# Designing a minibinder against the strand edges of a PEGA domain protein

An exposed β-strand edge poses an awkward chemical problem. Its backbone offers hydrogen bonds, but water satisfies those too, so a binder must also suit the oily and charged side chains around it. Here the target was a PEGA domain-containing protein from Planctomycetaceae, and the binder had 91 residues.

Target: MGFARCEINVTTPGKIAFRLNSIAGLEVRIDGIPVELAAEFSSTLDAGLHMITVTIDSAKRTDPLQLELLDLAAGGNAELVNR

Starting binder: GYIDLYLKGSKPLPAYFRNSKDKDKDNGWLELYVVFDFDGDEELTDLVIKLFSSKTEEERKKDFEELKKAFEEWAKKNGIGEDEYVLEEYN

Here is the predicted structure of the unmutated complex.
């Protein structure tokens, strides 16, 4: 079982979208709340810091984990928080 | 970065986070900070998620100590010696 995390800062509240390289063996949470998992998923988020947690079942997953913050034409805006 | 928790000699999967808006700011690495088979223990899983969801240093330190206590008790019950794992907090 593996656990990874990152922080994002939502600068414009609204729909924030993400992409995973694959969903095998993953559960994703934003601020501790599970998301409906798909290769591309989104959540409507308020302004401020949000914590993304990924749990990884290594019995089901062999690929490296890649999570990408997408730039939607319409929706909110967020940035990766360094540190 | 809040914690390292793993069995010595384990090899975690690489993990990273990318921002499609700014390829020149390549600092979005998601390191695999906790790699451990808790044998399906939901309390430990929840405590890791709680720690990773903390938003202040005060919350992070409190959540780390709670996880540390629970993990050490679990390890003792499961016959895992202190010399078999790494458990460290980062500031």
């Amino acid at each position: 079982m593996g656990f990874a995390r990152c922080e994002i800062n939502v600068t414009t509240p609204g729909k924030i979208a993400f992409r995973l390289n694959s969903i095998a063996g993953l559960e994703v949470r934003i601020d501790g709340i599970p998301v409906e998992l798909a290769a591309e998923f989104s959540s409507t988020l308020d302004a401020g810091l949000h914590m993304i947690t990924v749990t990884i079942d290594s019995a089901k997953r062999t690929d490296p984990l890649q999570l990408e913050l997408l730039d939607l034409a319409a929706g909110g805006n967020a940035e990766l928080v360094n540190r | 970065g809040y914690i390292d928790l793993y069995l010595k000699g384990s090899k975690p999967l690489p993990a990273y986070f990318r921002n499609s808006k700014d390829k020149d700011k390549d600092n979005g690495w998601l390191e695999l900070y906790v790699v451990f088979d808790f044998d399906g223990d939901e309390e430990l899983t929840d405590l890791v998620i709680k720690l990773f969801s903390s938003k202040t240093e005060e919350e992070r330190k409190k959540d780390f100590e709670e996880l540390k206590k629970a993990f050490e008790e679990w390890a003792k019950k499961n016959g895992i010696g202190e010399d078999e794992y790494v458990l460290e907090e980062y500031n």

All structures and outcomes below came from computer prediction, and none was measured in a lab. Each mutant was built on the baseline, the best design up to that point. Residues belong to the binder unless marked as the target's.

## The second strand and the helix face

Mutant 1 was p.Pro14Thr + p.Phe17Ile + p.Ser54Pro. Pro14 had packed on target Pro64 and paired backbones with target Leu65, Phe17 lay against target Cys6 and Leu67, and Ser54 grazed target Met51. According to the prediction, it bound worse than the baseline. No reliable pose emerged; isoleucine may have underfilled the ring's space, though the changes were inseparable.

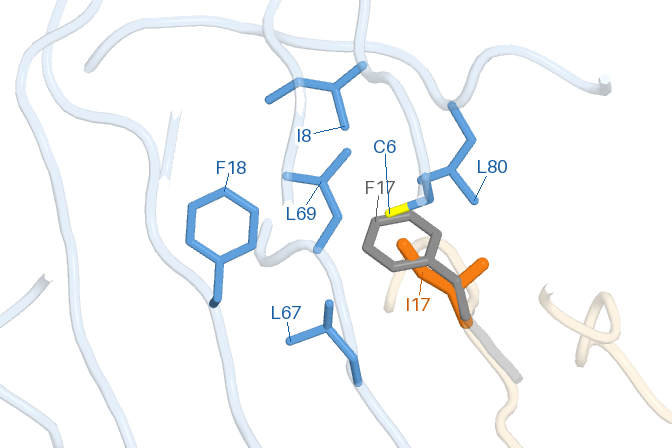
The p.Phe17Ile change near target Cys6, Leu67 and Leu69, with the old side chain gray, the new one orange and target residues blue. The close-ups each come from a single predicted structure, whose polar contacts are dashed; the discussion ignores those that don't recur across predictions.

Mutant 2 was p.Lys21Tyr + p.Phe38Ile + p.Phe52Glu. Lys21 had touched target Asp71 and hydrogen-bonded to target Asn77. Both phenylalanines met target Phe3, and Phe52 also covered target Ala4, Arg5 and Thr53. Once these changes were introduced, predicted binding became far weaker. The placement was uncertain, but burying a carboxylate where a ring had been was plausibly costly.

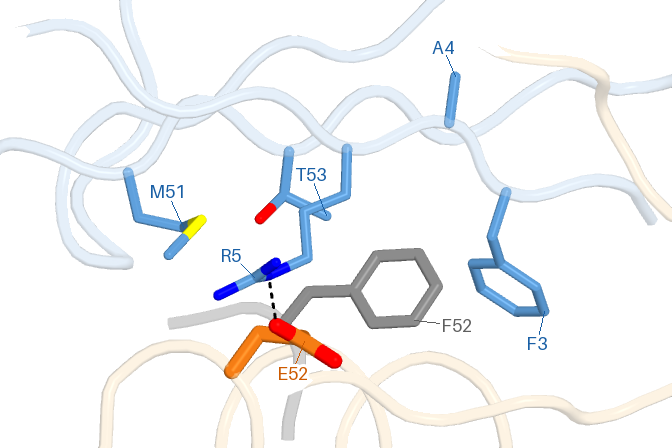
The p.Phe52Glu change beside target Phe3, Ala4, Arg5 and Thr53.

Mutant 3 was p.Arg18His + p.Leu32Val + p.Phe52Trp. Arg18 had paired backbones with target Leu67 and Leu69 and packed on target Glu68, Leu32 brushed target Phe3 and Ala4, and Phe52 held its broad patch. With the binder carrying these, its computed affinity fell. It had no dependable pose. Position 52 may need phenylalanine's size as well as its hydrophobicity, although neither replacement was tested alone.

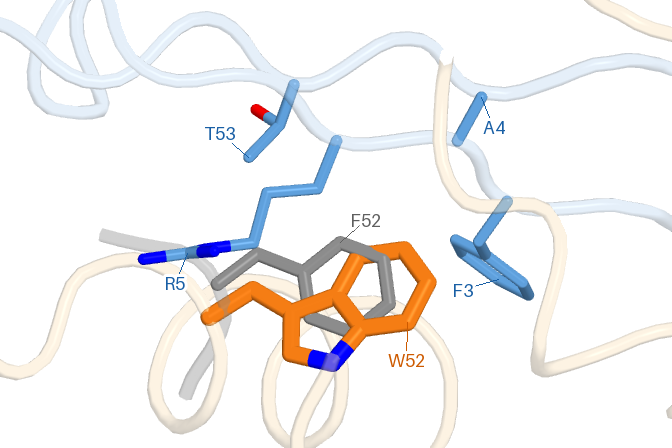
The p.Phe52Trp change among target Phe3, Ala4, Arg5 and Thr53.

Mutant 4 was p.Phe38Tyr, at a ring resting on target Phe3. According to the prediction, it bound about as well as the baseline, which was retained. Tyr38 kept that contact and Phe36 gained one with the same residue, while Lys55 lost its hydrogen bond to the backbone of target Leu49. The added hydroxyl was apparently tolerated without helping.

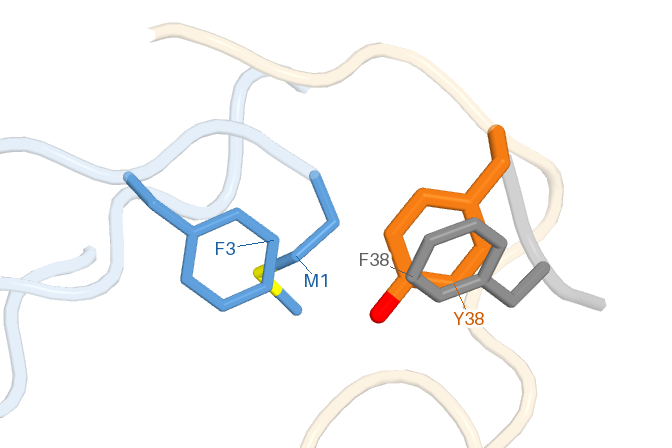
The p.Phe38Tyr change near target Met1 and Phe3, with the old binder laid onto the new pose.

## The flanking loops

Mutant 5 was p.Asn27Glu + p.Ser54Trp. Asn27 had no consistent target contact, and Ser54 only skimmed target Met51. Once both were introduced, the design became a weaker binder in the model. Its position was unresolved, and the sparse original contacts did not explain the loss.

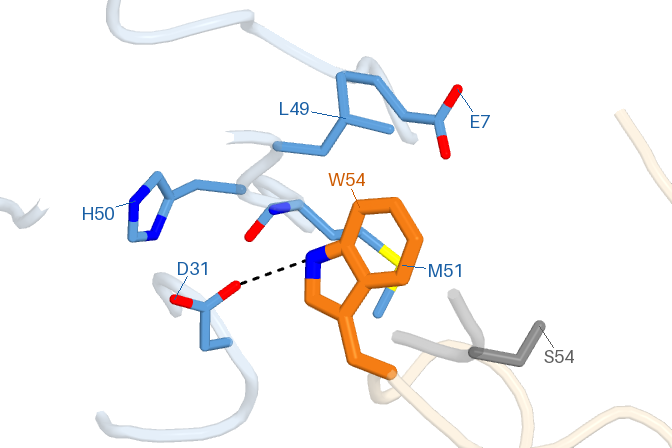
The p.Ser54Trp change near target Leu49, His50 and Met51.

Mutant 6 was p.Lys21Tyr + p.Lys55Ser. Lys21 had met target Asp71 and Asn77. Lys55 formed a salt bridge with target Asp31, hydrogen-bonded to target Leu49's backbone and packed on target Met51. With this pair, expected affinity fell steeply. No convincing complex formed, perhaps because both changes removed a positive charge beside a target aspartate.

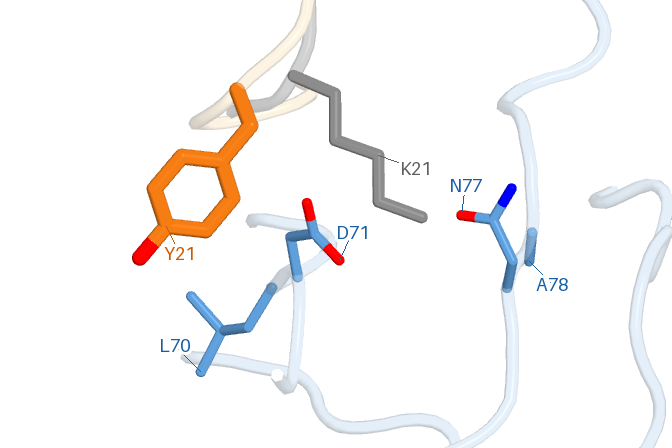
The p.Lys21Tyr change near target Leu70, Asp71 and Asn77.

Mutant 7 was p.Ser20Phe + p.Val34Ala. Ser20 had packed on target Glu68 and hydrogen-bonded to the backbones of target Leu69 and Asp71. Val34 paired with and packed on target Phe3. The prediction had this mutant binding far worse, with no trustworthy pose. Phenylalanine lacks serine's hydroxyl and alanine offers less packing surface than valine, so either could have mattered.

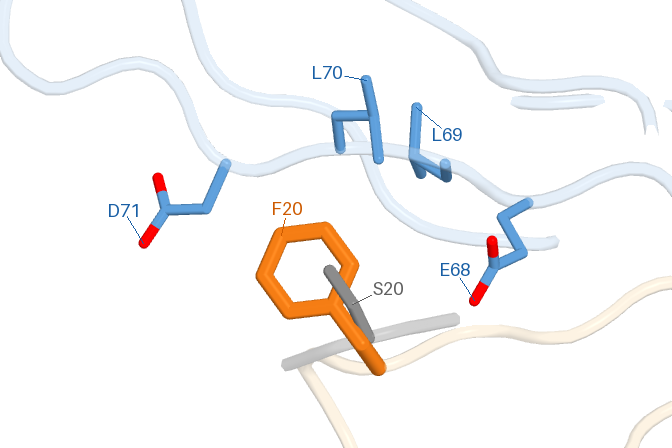
The p.Ser20Phe change beside target Glu68, Leu69, Leu70 and Asp71.

## Along the paired strands and the helix tip

Mutant 8 was p.Tyr33Phe + p.Ser53Asp. Tyr33 had grazed target Phe3, and Ser53 sat lightly against target Asp31, Gly32, Met51 and Thr53. Once these were introduced, modelled binding weakened. The docking was uncertain, though a new carboxylate near target Asp31 could have been repelled.

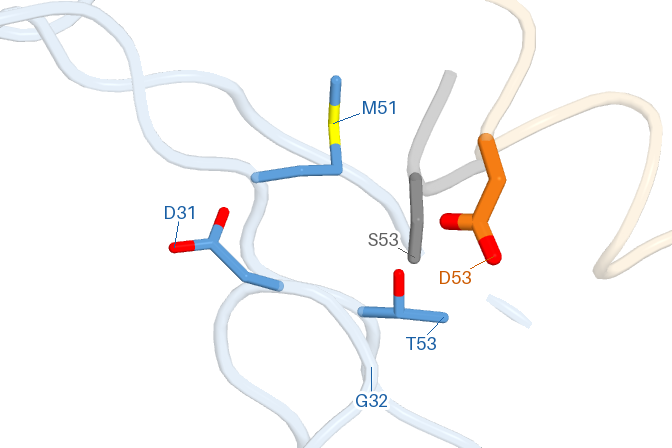
The p.Ser53Asp change near target Asp31, Gly32, Met51 and Thr53.

Mutant 9 was p.Tyr2Gly + p.Tyr16Leu + p.Phe36Tyr. Tyr2 had packed on and hydrogen-bonded to target Arg5. Tyr16 paired with target Leu65 and Leu67 and touched target Gln66, while Phe36 paired with target Met1. With all three, predicted affinity fell. No pose could be trusted; removing two rings may have cost packing at the interface or within the binder.

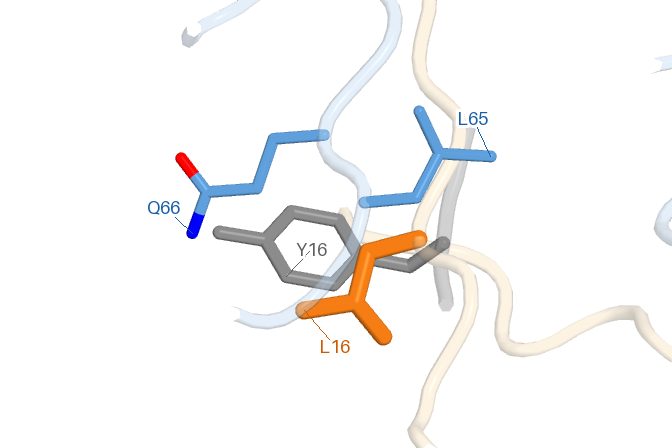
The p.Tyr16Leu change beside target Leu65 and Gln66.

Mutant 10 was p.Ala15Lys + p.Phe36Arg. Ala15 had packed on target Leu65, and Phe36 made a backbone hydrogen bond with target Met1. According to the prediction, it bound worse than the baseline. The model could not place it firmly, possibly because long, charged side chains suited these nonpolar surroundings poorly.

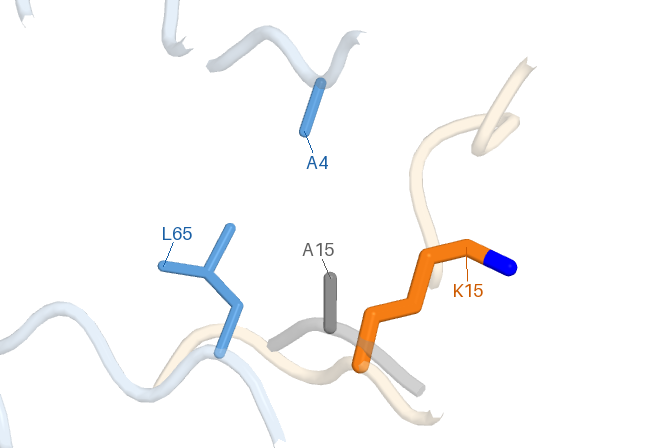
The p.Ala15Lys change near target Ala4 and Leu65.

Mutant 11 was p.Ser53Lys, at the serine lightly touching target Asp31, Gly32, Met51 and Thr53. Once it was introduced, computed binding became far weaker. No reliable pose remained, and this time a single change was responsible. Since aspartate had also appeared here in a losing mutant, limited room seemed a likelier explanation than the sign of the charge.

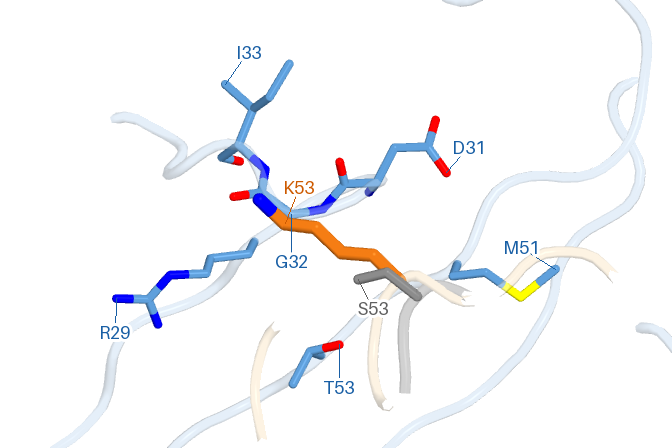
The p.Ser53Lys change near target Arg29, Asp31 and Thr53, with the variant laid onto the earlier design's pose.

## Around the target's first strand and leucine patch

Mutant 12 was p.Leu32Met + p.Thr45Lys. Leu32 had barely reached target Phe3 and Ala4, and Thr45 packed on target Phe3. With this pair, predicted affinity rose, and it became the baseline. Met32 packed on target Arg5 and Cys6. Lys45 lay against target Met1 and Phe3 and formed a salt bridge with target Glu27, despite the like charge of target Arg29 nearby. Arg18 lost its packing on target Glu68. Longer, flexible side chains probably reached more surface, though neither change could be credited alone.

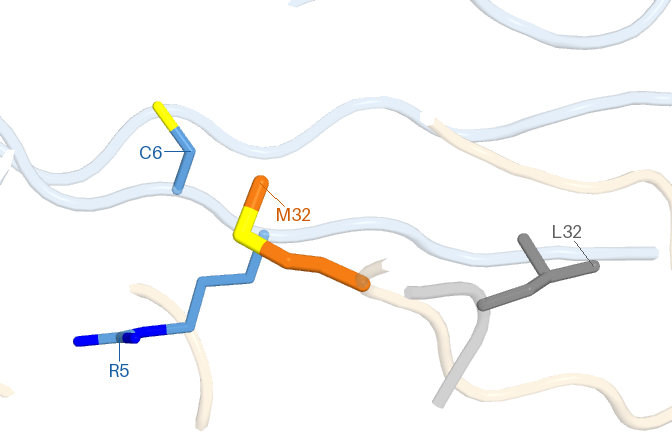
The p.Leu32Met change beside target Arg5 and Cys6, with the old binder laid onto the new pose.

Mutant 13 was p.Phe17His + p.Arg18Glu + p.Ser54Phe. In this baseline, Phe17 packed on target Cys6, Leu67, Leu69 and Leu80, Arg18 paired with target Leu67 and Leu69, and Ser54 brushed target Met51. According to the prediction, it bound far worse. Its pose was unresolved, but a polar ring among leucines and an acid near target Glu68 were both plausible liabilities.

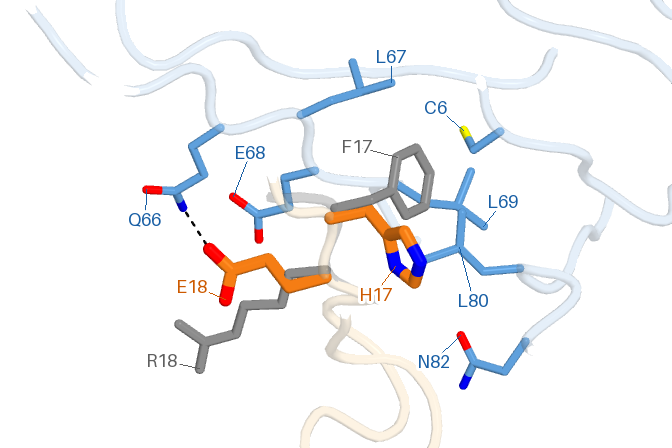
The p.Phe17His and p.Arg18Glu changes near target Cys6, Leu67, Glu68 and Leu69.

Mutant 14 was p.Leu13Ser + p.Phe17Pro + p.Lys45Val. Leu13 had packed on target Arg61, Thr62 and Asp63, Phe17 occupied the leucine patch, and Lys45 reached target Met1, Phe3 and Glu27. Once these were introduced, modelled binding weakened. Ser13 and Pro17 made no lasting contacts, Val45 kept only target Phe3, and Tyr2 let go of target Arg5. Lost packing and the missing salt bridge probably contributed, and proline also lacks the backbone NH used in sheets.

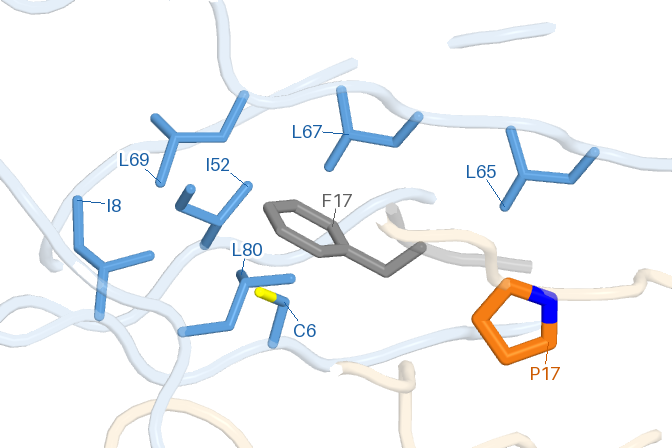
The p.Phe17Pro change near target Cys6, Leu67, Leu69 and Leu80.

## The third strand and the loop before it

Mutant 15 was p.Pro14Leu + p.Tyr33Glu + p.Asp37Gly. Pro14 had packed on target Pro64 and paired with target Leu65. Tyr33 only grazed target Phe3 and Ala4, as Asp37 did target Met1. With these changes, expected affinity rose sharply, making this the baseline.

Glu33 formed both a backbone hydrogen bond and a salt bridge with target Arg5, which Tyr2 released. Leu14 kept proline's contacts, and Gly37 still barely met the target. Leu13 left target Arg61 and gained target Gly2 and Ile56, while Arg18 regained target Glu68. The new charge pair was an appealing explanation, but a more regular strand without proline could also have helped.

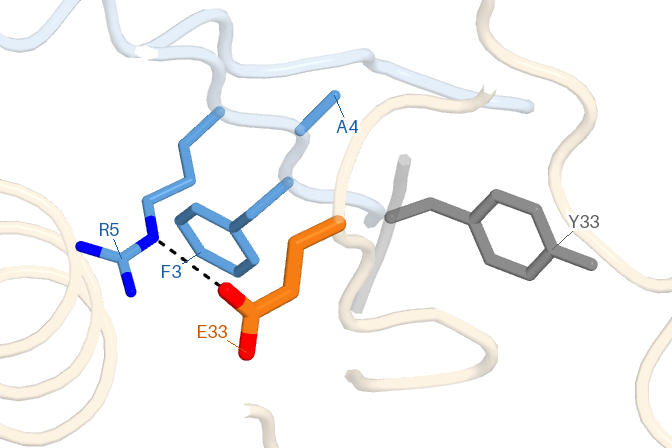
The p.Tyr33Glu change beside target Phe3, Ala4 and Arg5.

Mutant 16 was p.Glu33Leu + p.Ser53Lys. Glu33 had gripped target Arg5, and Ser53 kept its light contacts around target Asp31 and Thr53. The prediction had it binding far worse than the baseline, without a credible pose. Leucine cannot form a salt bridge, but Lys53 alone had already been very damaging, so this said little about Glu33.

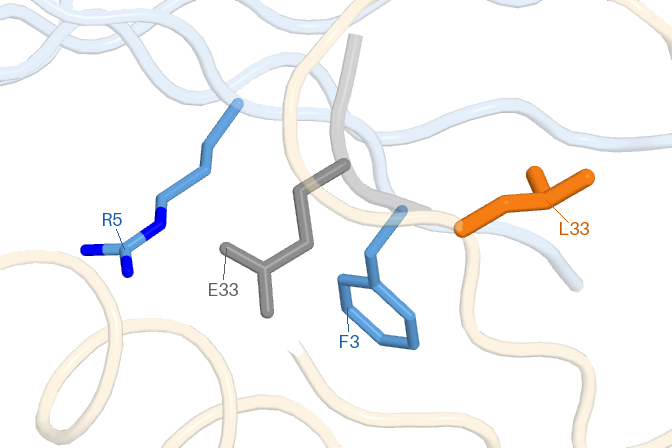
The p.Glu33Leu change near target Phe3 and Arg5, with the variant laid onto the earlier design's pose.

Mutant 17 was p.Asp26Glu, at a loop residue with no persistent target contact. Once it was introduced, the design became a tighter binder in the model and the new baseline. Glu26 made no stable contact either, so the contacts did not explain the gain.

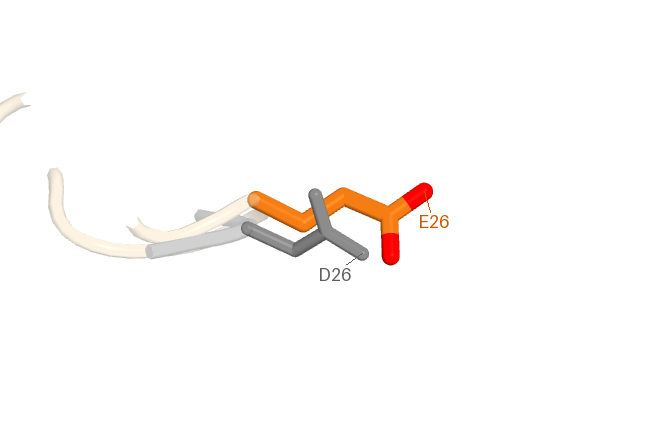
The p.Asp26Glu change, with no target residue close enough to be drawn.

## What this target wants from a binder

Mutant 17 was the best design overall, with a confidently modelled interface and far better predicted binding than the start. It carried p.Pro14Leu + p.Asp26Glu + p.Leu32Met + p.Tyr33Glu + p.Asp37Gly + p.Thr45Lys.

Final binder: GYIDLYLKGSKPLLAYFRNSKDKDKENGWLEMEVVFGFDGDEELKDLVIKLFSSKTEEERKKDFEELKKAFEEWAKKNGIGEDEYVLEEYN

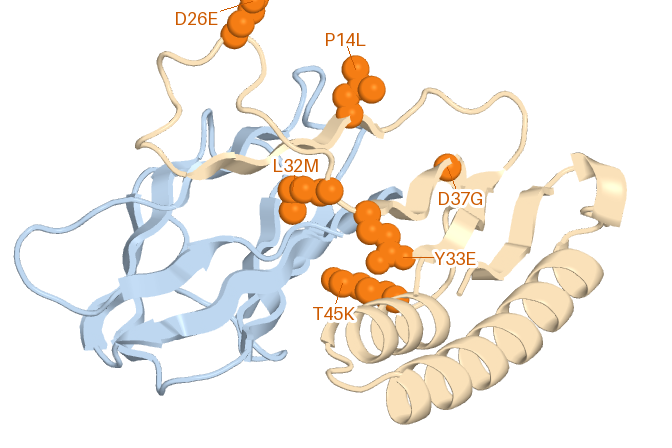
The whole final complex, with the target pale blue, the binder pale orange and side chains that differ from the start as orange spheres.

The predictions favored backbone pairing along two target edges. Leu14, Tyr16, Arg18 and Ser20 ran along target Leu65 to Leu69, while Glu33, Val35 and Gly37 paired with target Arg5, Phe3 and Met1.

They also favored hydrophobic packing around those strands: Phe17 on target Cys6, Leu67 and Leu80, flexible Met32 across target Ala4 to Cys6, and Val48, Ile49 and Phe52 over target Phe3. Complementary charges completed the site, with Glu33 on target Arg5, Arg18 on target Glu68, Lys45 on target Glu27 and Lys55 on target Asp31.

The clearest thing to avoid was lysine at position 53, where a small serine fitted. On weaker evidence from combined changes, the predictions also favored keeping phenylalanine at 17 and 52, lysine at 21, and small residues at 15, 20 and 54.